Changing an antibody Fv against a mycobacterial HNH protein

The target is an HNH domain-containing protein from Mycobacteriaceae, possibly just one domain of it. Its binding site combines an N-terminal loop, a short strand and a helical stretch running from glutamates through alanines to arginines.

Target sequence: MCEQLGCGATTDLTVDHIIPLTESPELAHEPLNCRVLCRRHNAMRQDHCTDEEREAVLAAIAARKARRARMA

Starting Fv: VH: QVQLQQSGAELARPGASVKLSCKASGYTFTNYIIQWLKQRPGQGLEWIGAINPNDGMTKFTQKFKDKATLTADKSSTTAYMQLSSLASEDSAVYYCARELLFRYSTGYWGQGTTLTVSS VL: QAVVTQESALTTSPGETVTLTCRSSTGAITEDDIVNWVQEKPDHLFTGLIGGPGYRIPGVPARFSGSLIGDKAALIITGAQTEDEAIYFCALYVNVIFVFGGGTKLTVL

Folding the sequences together gives this model.
């Protein structure tokens, strides 16, 4: 369902990329860079990512990569 | 320098209502969710609810759905929580905290507002 | 419905590495889960430490790190200092809400 606060829609769902594809197309299928939004809320987002949001997503990806490397 | 400045201590009678404020500064107010928490001794922290200041959408824990009302004023960059039908169990310290839009941070907290409900 | 459980108290010494844990009643905490860690110091001073997997909040000392140990989330303090004496809460993000643990009182002697 739509992950926008208070929405919860179950139809007309899209994938929102926290770091936009125009900035980082290599993250298109990265689950830590993806969330589910309904089409309306995705349109309201307007392809914008703050520096803080970008840092958080990249840190999460790096932490997962480091954990997986230790387990290999 | 993200800052959340909460209103001062409140003293209220049972059955009354109170409106607590949380003034945000140092960032774009409409870009981040404001969440509210309750702390009583021995109960730890309870998550009350959150508001998206951009569109006014809210979500509450079921316990607080009929107790709390959340609003936000874009022009003053201030979030508000109104607590209604006050009872002794509503005596607590209440916090506002900023969340990243996508759940990755609860790093910035207000200083808390103490509410005392006494007969 | 999720219940988040933490140690009620832990004691350590300056320079020691200490690990605080956070367990969910609904199952294992995995790398797909979002866990935040928050420090409470005297006079209700709350400071966020870890805001998601691997995200240390700006200004938080590098000795604080978030990890997974078995089926639990962990906050690791590598080289504890006397000013780290505080209560530490974990919060699990579930269905657009945070569920907080009861907090761990860390004593540094």
């Amino acid at each position: 369902m739509c992950e926008q606060l208070g929405c919860g829609a179950t139809t007309d769902l899209t994938v929102d990329h926290i770091i936009p594809l125009t900035e980082s197309p290599e993250l298109a299928h990265e689950p830590l860079n993806c969330r589910v939004l309904c089409r309306r809320h995705n349109a309201m987002r307007q392809d914008h990512c703050t520096d803080e949001e970008r840092e958080a997503v990249l840190a999460a990806i790096a932490a997962r990569k480091a954990r997986r490397a230790r387990m290999a | 320098q993200v800052q959340l400045q909460q209103s001062g201590a409140e003293l209220a009678r049972p059955g009354a209502s109170v409106k607590l404020s949380c003034k945000a500064s140092g960032y774009t107010f409409t870009n981040y969710i404001i969440q509210w928490l309750k702390q009583r001794p021995g109960q730890g922290l309870e998550w009350i609810g959150a508001i998206n200041p951009n569109d006014g959408m809210t979500k509450f824990t079921q316990k607080f759905k009929d107790k709390a009302t959340l609003t936000a004023d874009k022009s003053s960059t201030t979030a508000y929580m109104q607590l209604s039908s006050l009872a002794s169990e509503d005596s607590a310290v209440y916090y506002c905290a900023r969340e990243l839009l996508f759940r990755y941070s609860t790093g910035y907290w207000g200083q808390g507002t103490t509410l005392t409900v006494s007969s | 419905q999720a219940v988040v459980t933490q140690e009620s108290a832990l004691t350590t010494s300056p320079g020691e590495t200490v690990t605080l844990t956070c367990r969910s009643s609904t199952g294992a905490i995995t790398e797909d889960d979002i866990v935040n860690w928050v420090q409470e110091k005297p006079d209700h001073l709350f400071t966020g430490l870890i805001g998601g997997p691997g995200y240390r909040i700006p200004g938080v000392p590098a000795r604080f790190s978030g990890s997974l140990i078995g089926d639990k989330a962990a906050l690791i303090i590598t080289g504890a200092q006397t000013e780290d004496e505080a209560i530490y809460f974990c919060a699990l993000y579930v269905n657009v809400i945070f569920v907080f643990g009861g907090g761990t009182k860390l004593t540094v002697l």

Every structure and outcome here is predicted, and none comes from measurement. Numbering is sequential along each chain. Each step is compared with the parent sequence, meaning the best design so far.

Q: Heavy-chain T58, in CDR-H2, grazes target L5 and G6. How would T58Y affect engagement with the target?

A: It strengthens predicted engagement and is carried forward. The tyrosine also only grazes those residues, but heavy-chain Y32 now meets target T50, and the heavy-chain L101 backbone hydrogen-bonds to target E53. The benefit may therefore be indirect.

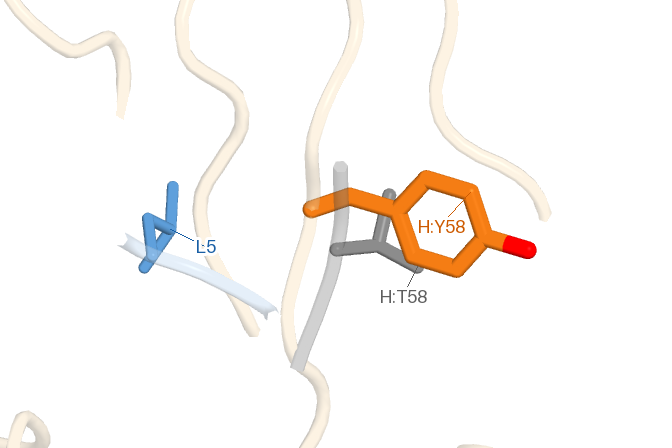
Heavy-chain T58Y near target L5, with the old side chain gray, the new one orange and the target blue. Throughout, dashed lines are the polar contacts of just the one model drawn; the description keeps to bonds found in a majority of the models.

Q: Heavy-chain T106, in CDR-H3, rests against target E52. How does T106D compare with the parent sequence?

A: It is predicted to roughly match the parent, which stays. The aspartate makes no lasting target contact, suggesting that the threonine's packing is dispensable.

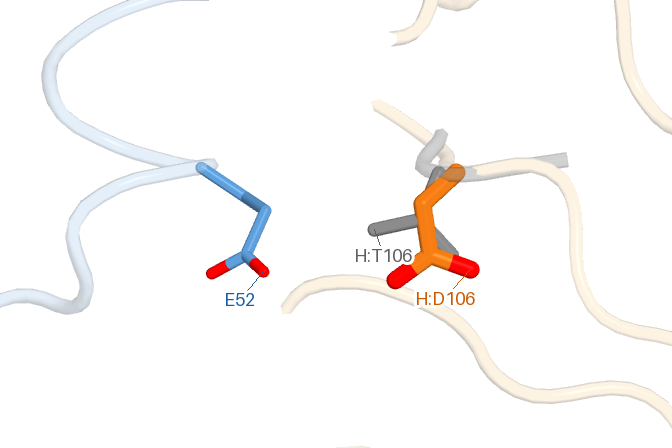
Heavy-chain T106D near target E52.

Q: Heavy-chain R103, in CDR-H3, forms a salt bridge with target E3 and hydrogen-bonds to the target C34 backbone. Light-chain P53, in CDR-L2, lies against target A60, their backbones hydrogen-bonded. True or false: combining R103D and P53M leaves binding about equal?

A: False; predicted binding is far worse, and no reliable complex emerges. Aspartate may repel target E3, and losing proline may loosen CDR-L2, but this step cannot separate the two.

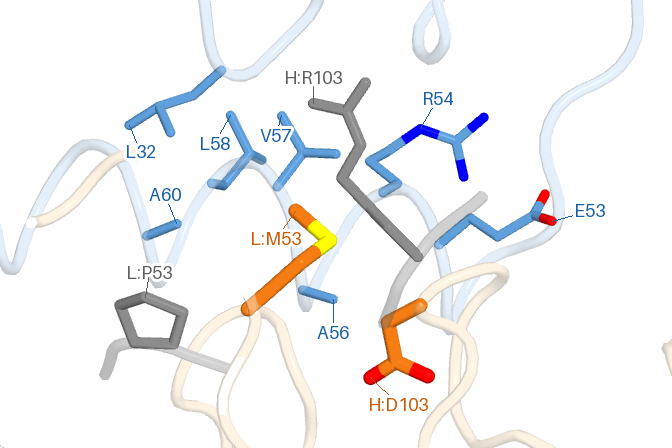
Heavy-chain R103D and light-chain P53M, overlaid on the parent pose near target L32, E53, A56 and A60.

Q: Heavy-chain R98, in CDR-H3, forms a salt bridge with target E52. Does R98L make the binder stick better?

A: No, modelled binding is much worse, with no dependable placement on the target. Leucine cannot pair with a carboxylate, so the lost salt bridge is a likely cause.

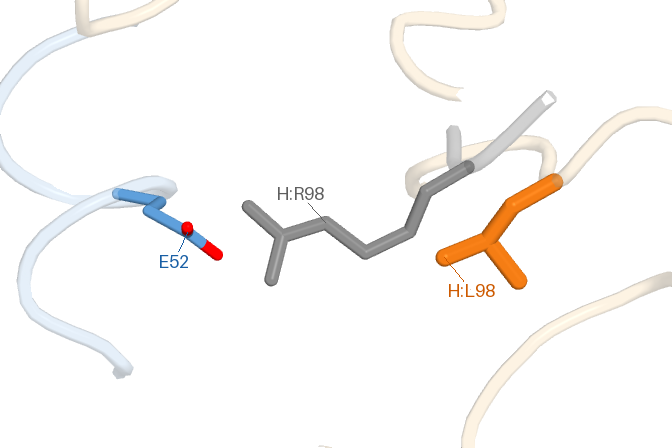
Heavy-chain R98L near target E52.

Q: Heavy-chain D55, in CDR-H2, hydrogen-bonds to target Q4. Would I regret ordering D55T?

A: Not really; expected binding is about the same, and the parent stays. Threonine has no stable contact, but heavy-chain M57 now touches target Q4 and H41, perhaps offsetting the lost bond.

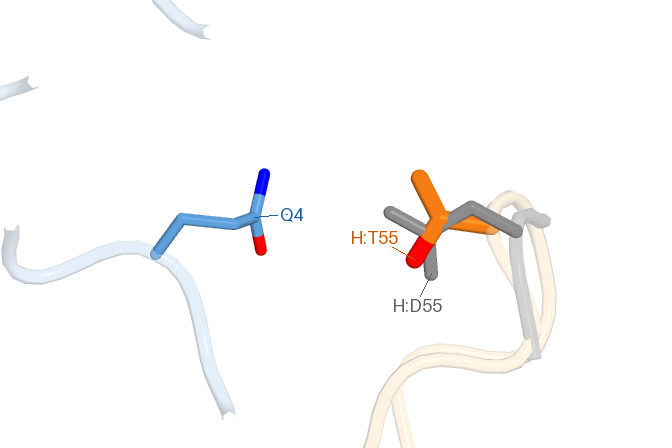
Heavy-chain D55T near target Q4.

Q: Light-chain G54, in CDR-L2, brushes target A59 and A63. What would G54Q do to engagement?

A: It weakens predicted engagement. Glutamine only skims target A63 and R64, while heavy-chain Y32, L101 and F102 lose their respective contacts with target T50, E53 and I18. Added bulk beside the helix may shift the whole Fv.

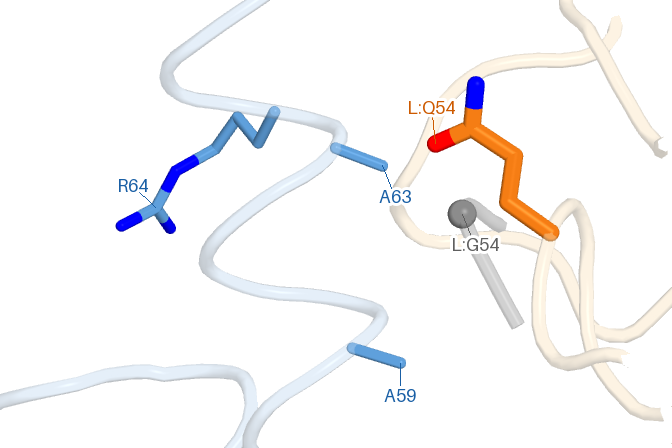
Light-chain G54Q near target A59, A63 and R64.

Q: How does G54R, replacing that same light-chain glycine beside the target's alanines, compare with the parent sequence?

A: It is predicted to fall far short, with no convincing bound arrangement. Together, the two replacements suggest that this position has little room or needs glycine's backbone freedom. Nearby target arginines could add repulsion here.

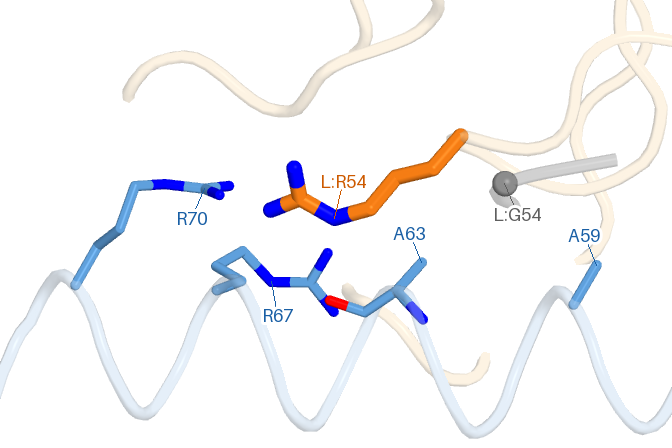
Light-chain G54R, overlaid on the parent pose near target A59, A63, R67 and R70.

Q: Heavy-chain I33, in CDR-H1, sits against target L5. True or false: the I33R variant and the parent sequence bind about equally?

A: True, by prediction, so the parent stays. Arginine still contacts L5, plausibly through its hydrocarbon stem. Heavy-chain L101 and F102 lose contacts with target E53 at no evident cost.

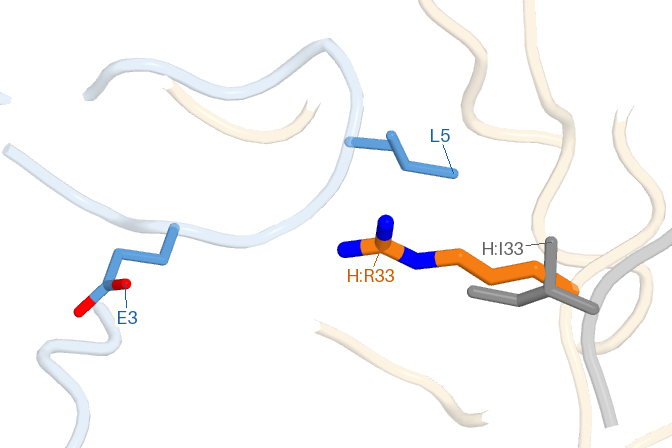
Heavy-chain I33R near target E3 and L5.

Q: Heavy-chain T106 still leans on target E52. Does T106V improve binding?

A: No, predicted binding is far worse, and the Fv finds no trustworthy pose. Valine resembles threonine in size but lacks its hydroxyl. Since aspartate is tolerated, polarity may matter here, perhaps for loop shape, though the contacts do not establish this.

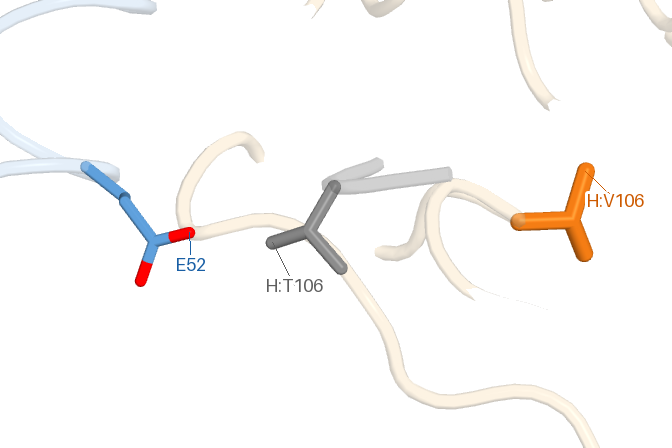
Heavy-chain T106V, overlaid on the parent pose near target E52.

Q: Heavy-chain L100, in CDR-H3, nestles against target E52 and E53. Is L100Y a change I would regret?

A: Probably; computed binding gets worse. Tyrosine keeps only the E52 contact. Heavy-chain Y32 also loses its packing with target T50 and E52, and heavy-chain L101 its hydrogen bond to target E53. The larger ring may crowd this patch.

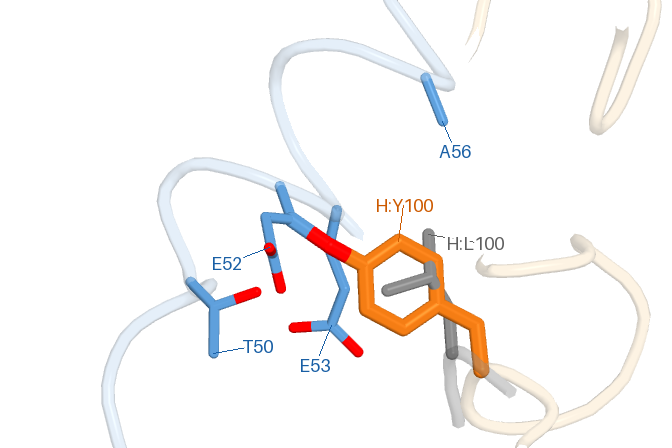
Heavy-chain L100Y near target T50, E52, E53 and A56.

Q: In CDR-H3, the heavy-chain L101 backbone hydrogen-bonds to target E53, while heavy-chain R103 engages target E3 and the C34 backbone. How would L101V with R103I alter engagement?

A: The pair strengthens predicted engagement, and both are carried forward. V101 scarcely reaches target E53, while I103 settles against target I18, E53 and A56. Heavy-chain F102 trades target I18 and E53 for E3 and L37, heavy-chain Y104 hydrogen-bonds to target E3, and heavy-chain L100 loses target E53.

The loop seems to gain hydrophobic packing while still giving E3 a polar partner. Neither change can be credited alone.

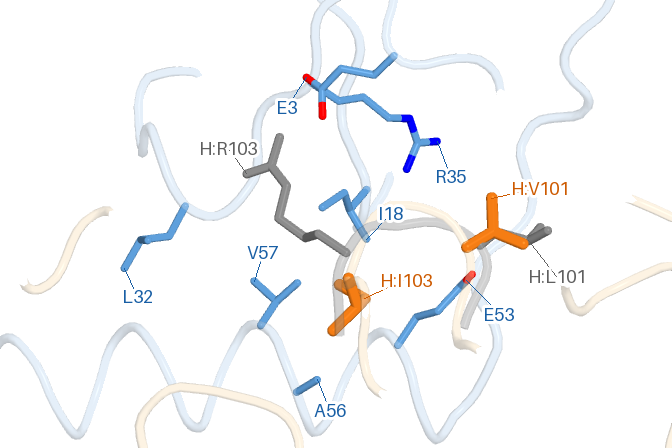
Heavy-chain L101V and R103I near target E3, I18, E53 and A56.

Q: Heavy-chain N52, in CDR-H2, lightly contacts target Q4 and L5. How does N52D fare against the new parent sequence?

A: It is predicted to do far worse, leaving the binding mode uncertain. Such light contacts do not explain the drop. The amide may support the loop, or a negative charge may be unwelcome near heavy-chain D55.

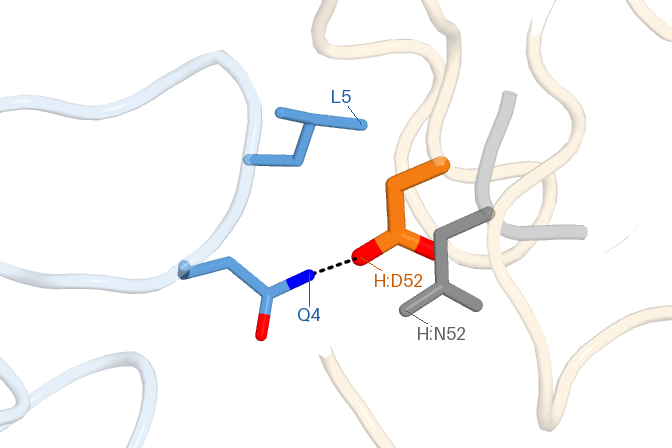
Heavy-chain N52D near target Q4 and L5.

Q: Heavy-chain N52 skims target Q4 and L5, and heavy-chain D55 hydrogen-bonds to Q4. True or false: N52P with D55V binds about as well as the parent sequence?

A: False; expected binding is much worse, with no credible complex. Given the N52D and D55T results, losing asparagine is the likelier cause, although D55V could contribute.

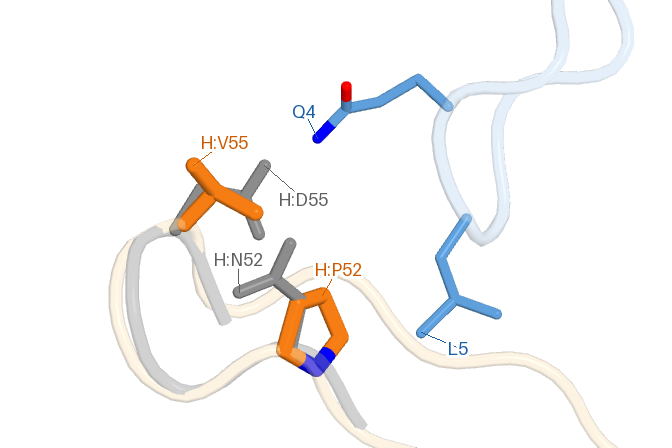
Heavy-chain N52P and D55V, overlaid on the parent pose near target Q4 and L5.

Q: Light-chain P58, in CDR-L2, has no consistent target contact. Does P58K help the binder stick?

A: Yes, it improves predicted binding and is carried forward. Lysine forms a salt bridge with target E55, the likely source of the gain. Nearby, light-chain Y55 moves from target E55 to A59 and A60, and the light-chain G54 backbone hydrogen-bonds to target R67. Light-chain E31 loses its bridge to R67, and light-chain P53 its backbone bond to A60.

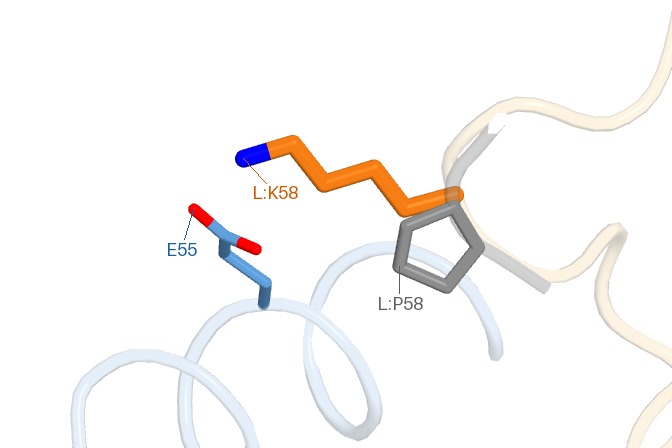
Light-chain P58K near target E55, with the earlier binder overlaid on the new pose.

Q: Light-chain E31, in CDR-L1, lies against target R64 and forms a salt bridge with target R68. Would I regret ordering E31D?

A: Not really; predicted binding is roughly unchanged, and the parent stays. Aspartate pairs with target R64, R67 and R68, keeps the R64 packing and adds a backbone hydrogen bond to R64. The light-chain P53 backbone also bonds to R67. These additions may bring little because exposed charges already interact well with water.

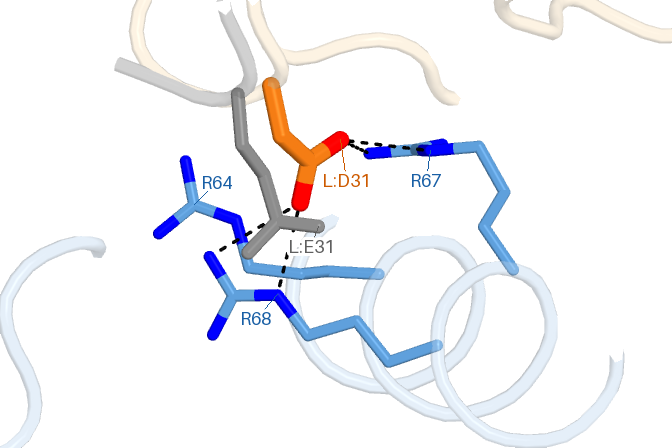
Light-chain E31D near target R64, R67 and R68.

The best design carries heavy-chain T58Y, L101V and R103I with light-chain P58K, and is predicted to bind far better than the start.

Final Fv: VH: QVQLQQSGAELARPGASVKLSCKASGYTFTNYIIQWLKQRPGQGLEWIGAINPNDGMYKFTQKFKDKATLTADKSSTTAYMQLSSLASEDSAVYYCARELVFIYSTGYWGQGTTLTVSS VL: QAVVTQESALTTSPGETVTLTCRSSTGAITEDDIVNWVQEKPDHLFTGLIGGPGYRIKGVPARFSGSLIGDKAALIITGAQTEDEAIYFCALYVNVIFVFGGGTKLTVL

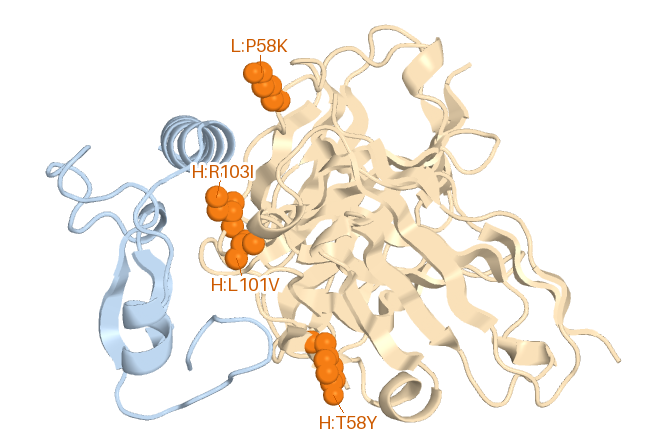
The final complex, with the target pale blue, the binder pale orange and side chains that differ from the start as orange spheres.

Against this target, the predictions favor positive charges facing the helix's acidic end: heavy-chain R98 for target E52 and light-chain K58 for target E55. At its arginine-rich end, either acidic residue serves at light-chain position 31. Between them, the target's alanines suit light-chain P53, G54 and Y55.

In heavy-chain CDR-H3, the favored pattern is aliphatic L100, V101 and I103, with F102 against target R35 and L37 and Y104 bonded to target E3. Around target L5, the predictions favor heavy-chain N52 and Y58 despite their slight contacts, while heavy-chain positions 33 and 55 allow some variation.

They argue against removing the charge of heavy-chain R98, replacing heavy-chain N52, putting tyrosine at heavy-chain 100 or valine at heavy-chain 106, and adding a long side chain at light-chain 54.